Biochemist: An arginine sits beside a greasy helical patch on our target, a DUF2913 family protein from Enterobacterales. Here is the target: MSQTITRKTGHFAWCALVALHLARREGLVQSDMQKNLFLIRWLATAKKQRRFDRDVTPDIDWLLQQGRTLGSRAKLPQKLDYLYRSCTGALHEQSDLFRLTYALESAKEAGFAYQLLSDKSWHRRHAVSPDTLSNTICLSKNALEQAFDTDGHQTAHLPVKIGGDIAALAELLTQCGWQLITTDNPPLYLLLTLINPSISAG

And the starting minibinder: NLTAEEKVYKIAEKLSKVDDGAPDDAQIEVALEINDLINAIRLSYSNEELIKILEFMKKYAKSQYLKEFAQELIEVYEKQ

Structural biologist: That is the target's Arg41, neighboring Leu37 and Ile40. The binder meets the site with helices 2 and 4. Every structure here, and every gain, loss or tie, is a computational estimate.

Biochemist: Take D24I+A31L. Binder Asp24 grazes target Arg68, and Ala31 rests on target Leu37. Does binding get better or worse?

Structural biologist: Better, most likely, making this the current lead. Ile24 reaches target Thr69, Leu31 keeps Leu37, and binder Asn35 and Tyr65 gain contacts. Extra nonpolar burial may explain it, though neither swap is isolated.

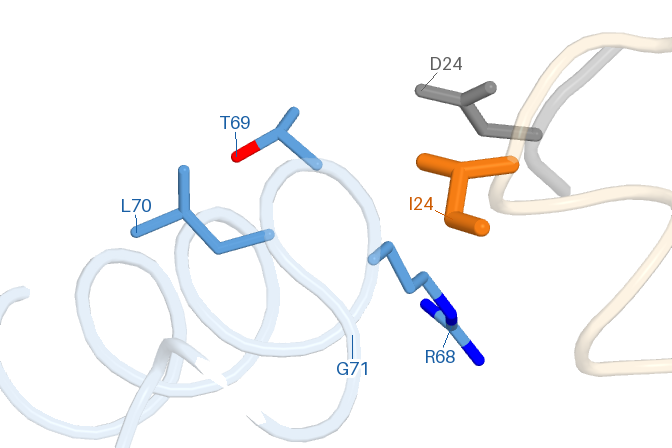
D24I near target Arg68 and Thr69, with the old side chain gray, the new orange and the target blue. The close-ups each come from a single predicted structure, whose polar contacts are dashed; the text goes by what most predictions agree on, which may be fewer bonds.

Biochemist: Ile28 lies against target Ile40 and Arg68, Leu32 against Leu37 and Arg41. Does I28V+L32V hurt?

Structural biologist: Yes, predicted binding suffers badly. The valines lose target Ile40 and Arg41 respectively, probably being too short to cover the patch.

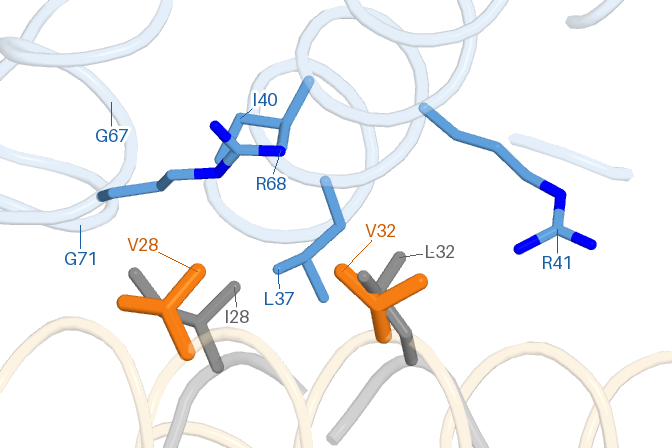
I28V+L32V by target Leu37, Ile40, Arg41 and Arg68.

Biochemist: Is E29A+N35D+Y65L an improvement? Glu29 brushes target Arg68, Asn35 hydrogen-bonds to Gln34, and Tyr65 touches Met33, Gly71 and Ser72's backbone.

Structural biologist: No, a large predicted step backward. Asp35 adds a salt bridge to target Arg41, but Leu65 retains only Met33, Ala29 touches nothing steadily, and binder Ile28 leaves Ile40. The losses seem to outweigh the bridge.

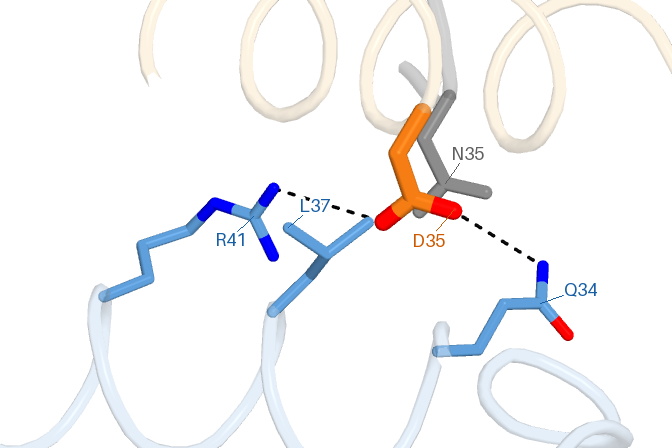
N35D by target Gln34, Leu37 and Arg41.

Biochemist: I need to at least match the current lead. Does D25E+E68M? Asp25 has packing and a backbone hydrogen bond with target Arg68; binder Glu68 skims Met33.

Structural biologist: No, it is predicted to fall far short. Glu25 trades the backbone bond for a salt bridge, Met68 still only skims, and binder Arg42 loses target Glu26. Again, a new ion pair apparently cannot compensate.

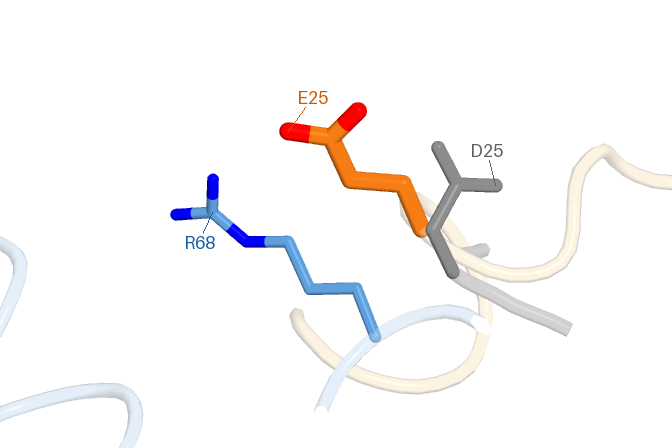
D25E beside target Arg68.

Biochemist: Arg42 bonds to target Glu26's backbone and touches Gly27, while Leu73 leans on Gln34. Better or worse with R42F+L73E?

Structural biologist: Much worse, most likely, with no reliable binding pose. Phenylalanine cannot donate that hydrogen bond, and glutamate may resist burial.

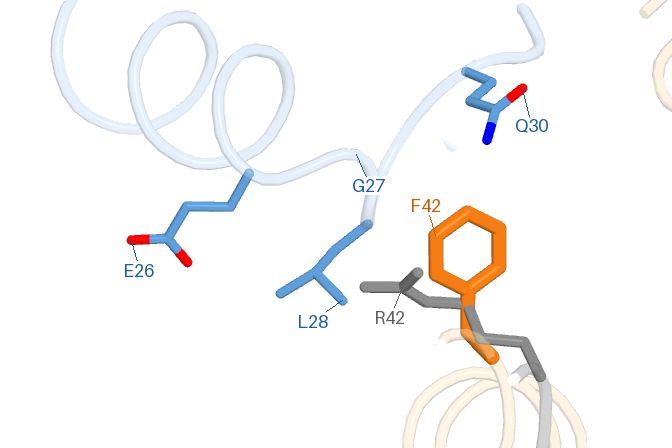
R42F by target Glu26, Gly27 and Leu28.

Biochemist: Does D25E+N39S+V76L hurt? Asp25 meets target Arg68, Asn39 bonds to Leu28's backbone, and Val76 touches Gln30.

Structural biologist: Yes, severely in the prediction, which cannot place the binder confidently. Serine may not reach that backbone, but the other swaps could share the blame.

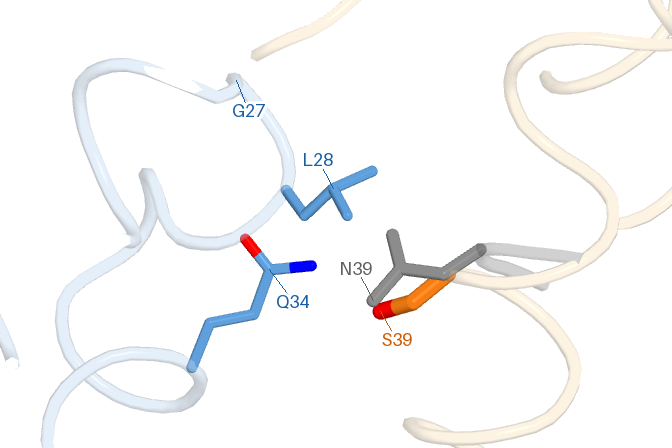
N39S near target Leu28 and Gln34.

Biochemist: Glu29 grazes target Arg68, Asp36 salt-bridges Arg41, and Phe69 covers Met33, Gln34 and Leu37. Does E29Y+D36L+F69M improve on the current lead?

Structural biologist: No, the model shows a steep decline and no dependable pose. Losing both a charge partner and a broad ring is a plausible cause.

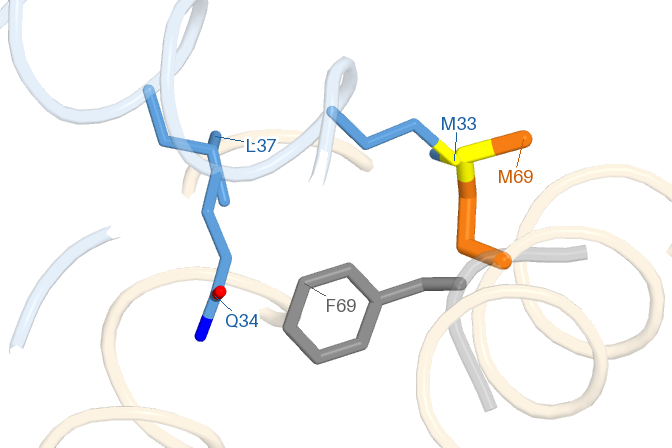
F69M, laid onto the earlier pose, by target Met33, Gln34 and Leu37.

Biochemist: Ile24 touches target Thr69, and Val76 touches Gln30. Does I24P+V76I clear the bar?

Structural biologist: No, it is expected to miss widely. Both contacts survive and Ile76 adds target Ser31, but binder Asn39 and Arg42 lose their bonds to the target backbone, and Ile28 loses Ile40. Either swap might nudge the helices out of place.

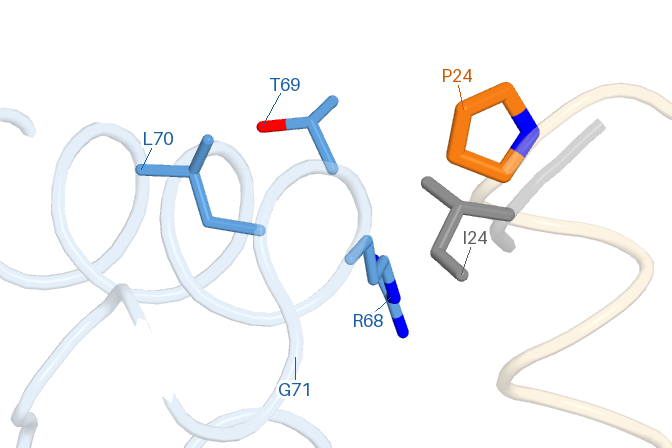
I24P near target Arg68 and Thr69.

Biochemist: Which way does D25G+D36L+Y65F go? Asp25 meets target Arg68, Asp36 pairs with Arg41, and Tyr65 contacts Met33, Gly71 and Ser72.

Structural biologist: Far worse, most likely, with no convincing pose. A charge partner and a hydroxyl disappear, and glycine may loosen the helix.

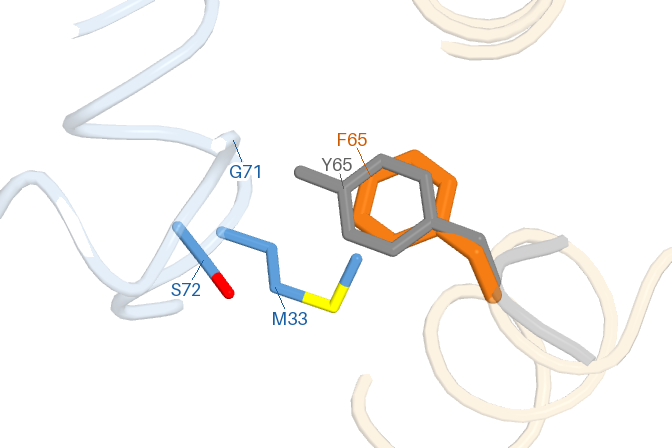
Y65F, laid onto the earlier pose, by target Met33, Gly71 and Ser72.

Biochemist: Does T3S+L32M+Q80S hurt? Thr3 has no steady contact, Leu32 touches target Leu37 and Arg41, and Gln80 bonds to Gln30.

Structural biologist: No, predicted binding is essentially unchanged, and the current lead stays. Met32 covers target Leu37 and Ile40, neither serine engages, and binder Phe69 slips off Leu37. Methionine seems an adequate filler, and the Gln30 bond may be dispensable.

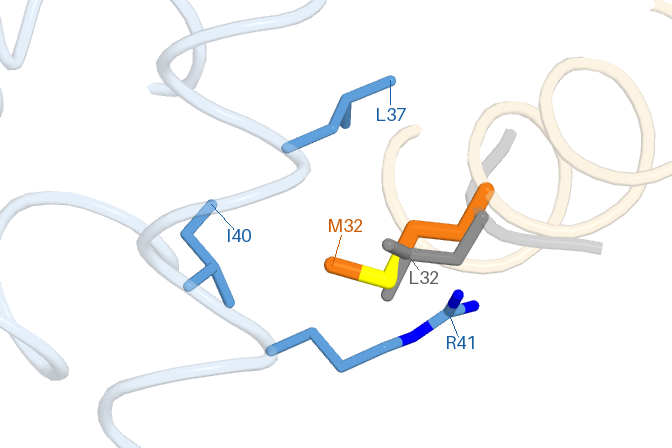
L32M by target Leu37, Ile40 and Arg41.

Biochemist: Asp36 pairs with target Arg41, Asn39 bonds to Leu28, and Phe69 spans Met33, Gln34 and Leu37. Is D36E+N39F+F69W an advance?

Structural biologist: No, a major predicted setback, without a trustworthy pose. The charge remains, but three larger side chains may crowd the interface, and Phe39 cannot replace asparagine's hydrogen bond.

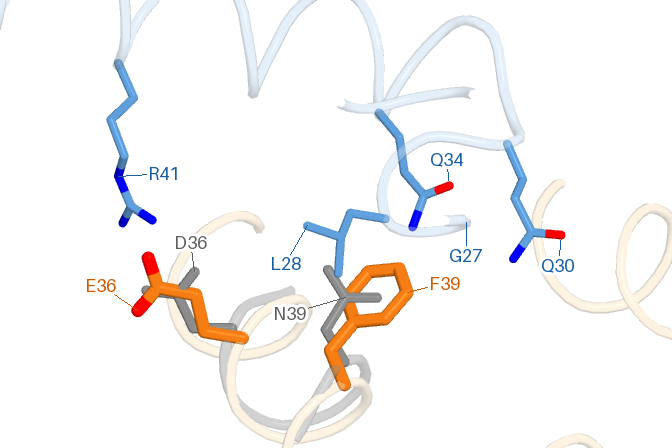
N39F+D36E, laid onto the earlier pose, near target Leu28 and Arg41.

Biochemist: Does D36Y+E72R measure up? Asp36 bridges to target Arg41; Glu72 bonds to Ser31 and Met33's backbone, close to the like-charged Asp32.

Structural biologist: No, it lands far below in the prediction, its pose uncertain. Arginine might suit target Asp32, but it cannot accept hydrogen bonds as glutamate does, and the Arg41 partner is gone too.

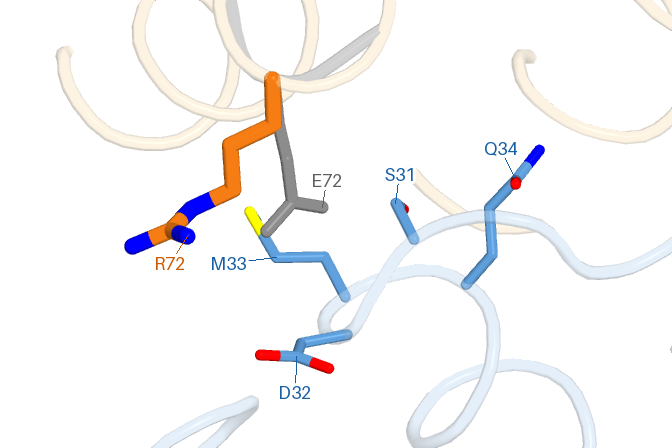
E72R, laid onto the earlier pose, by target Ser31, Asp32 and Met33.

Biochemist: With those same starting contacts, is D36N+E72K better or worse?

Structural biologist: Much worse, most likely, and no firm pose emerges. Asparagine keeps aspartate's shape without its charge, and lysine is no acceptor; either could matter.

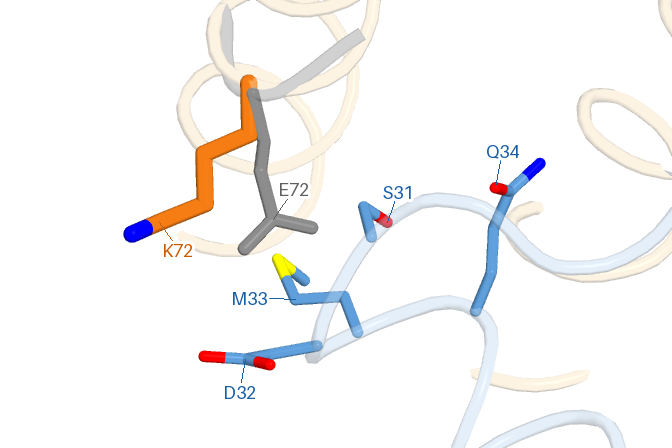
E72K, laid onto the earlier pose, by target Ser31, Asp32 and Met33.

Biochemist: Does D36W+E72D, replacing that pair again, hurt?

Structural biologist: Yes, the computed loss is large. Asp72 keeps both hydrogen bonds, but Trp36 makes no steady contact and binder Arg42 loses target Glu26, though Asp25 gains a bridge to Arg68. That points toward position 36, without proving it.

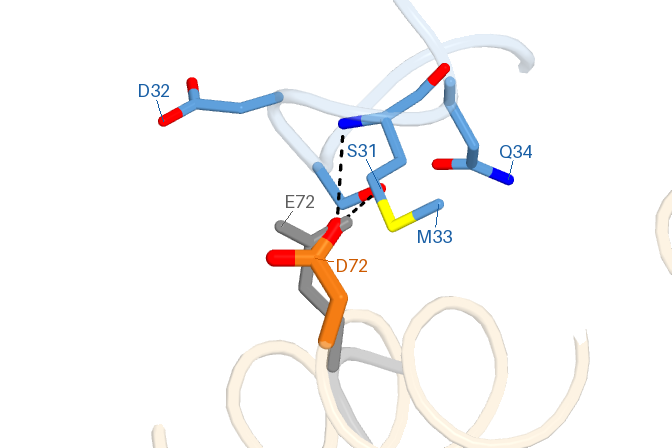
E72D by target Ser31, Asp32 and Met33.

Biochemist: Ile28 contacts target Ile40 and Arg68, Leu32 contacts Leu37 and Arg41, and Leu66 has no steady partner. Is I28L+L32F+L66V an improvement?

Structural biologist: Yes, a predicted improvement, and it becomes the current lead. Phe32 spans target Leu37, Ile40 and Arg41, binder Leu28 touches Arg68 and Gly71, and Val66 stays out of contact. The ring plausibly fills the patch better, though the credit cannot be separated.

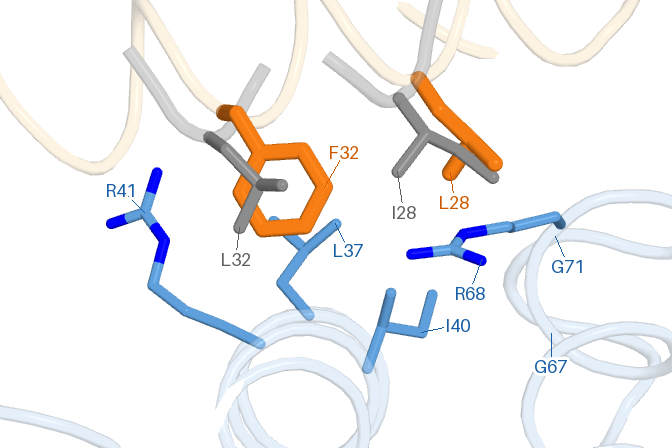
I28L+L32F by target Leu37, Ile40, Arg41 and Arg68.

Biochemist: Phe32 covers that patch, and Arg42 bonds to target Glu26's backbone. Does F32V+R42Y hold the line?

Structural biologist: No, it is modelled as far weaker, with no credible pose. Valine probably leaves a gap, and tyrosine may not reproduce arginine's bond.

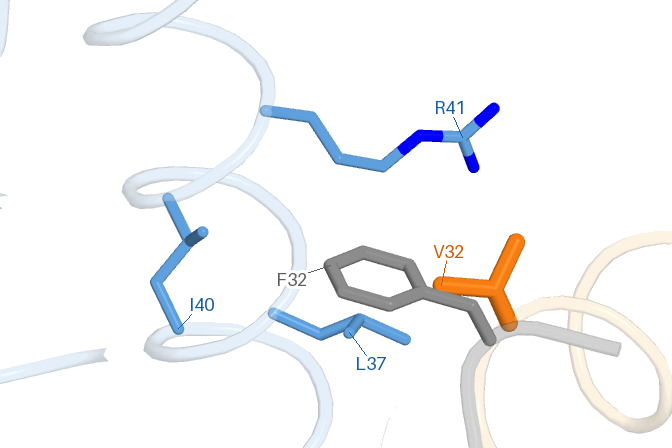
F32V by target Leu37, Ile40 and Arg41.

Biochemist: Val8 in helix 1 and Leu50 in helix 3 have no steady target contact. Better or worse with V8A+L50K?

Structural biologist: Better, most likely, so this is now the current lead. Neither new residue engages the target. Binder Arg42 shifts from target Gly27 to Leu28, and Ile24 leaves Thr69, but the contacts do not explain the gain.

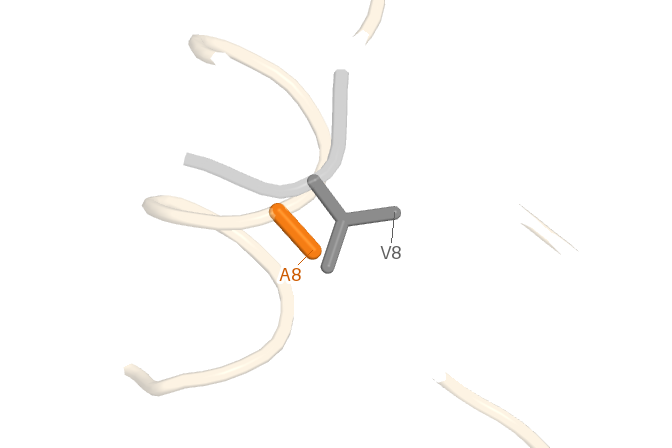
V8A, with no target residue near enough to draw.

Biochemist: Phe32 lies over target Leu37, Ile40 and Arg41, and Val76 meets Gln30. Does F32R+V76M hurt?

Structural biologist: Yes, heavily, by prediction. Met76 keeps Gln30, but Arg32 touches only target Arg41, and binder Phe69 loses Leu37. A positive charge probably suits neither the greasy patch nor the neighboring arginine.

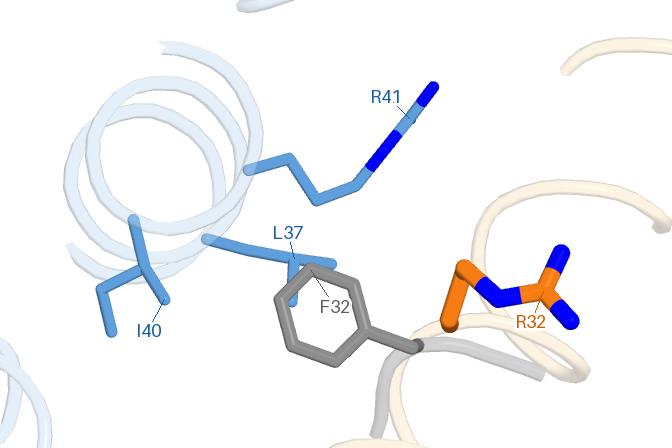
F32R by target Leu37, Ile40 and Arg41.

Biochemist: Which design comes out best overall?

Structural biologist: The one combining D24I+A31L, I28L+L32F+L66V and V8A+L50K. It is predicted to bind far better than the start, with a confidently modelled interface: NLTAEEKAYKIAEKLSKVDDGAPIDAQLEVLFEINDLINAIRLSYSNEEKIKILEFMKKYAKSQYVKEFAQELIEVYEKQ

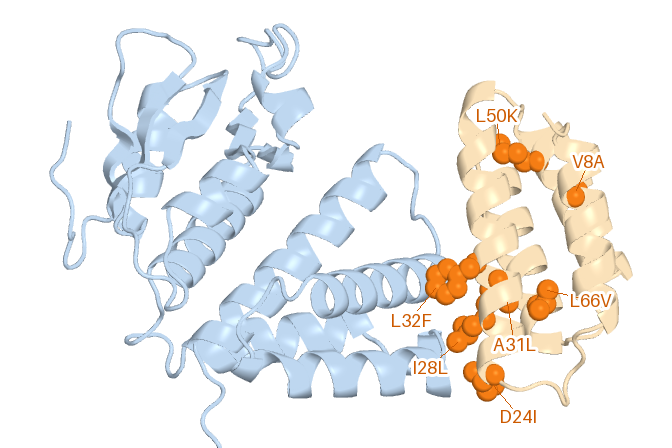
The final complex, with the target pale blue, the binder pale orange and changed side chains as orange spheres.

Biochemist: So what does this target want?

Structural biologist: The predictions favor a nonpolar center: binder Leu31, Phe32 and Phe69 over target Leu37, with Phe32 also reaching Ile40 and Arg41, Leu28 against Arg68, and Tyr65 on Met33. Around it they favor binder Asp36 paired with target Arg41, Asn35 bonded to Gln34, Asn39 and Arg42 bonded to the backbone of target Leu28 and Glu26, and a carboxylate at 72 for Ser31 and Met33. They disfavor small or positive residues at 32, replacing Asp36, aromatics at 39 or 42, and trading packing or backbone bonds for new salt bridges. Since swaps always come in groups, each of these preferences is an inference.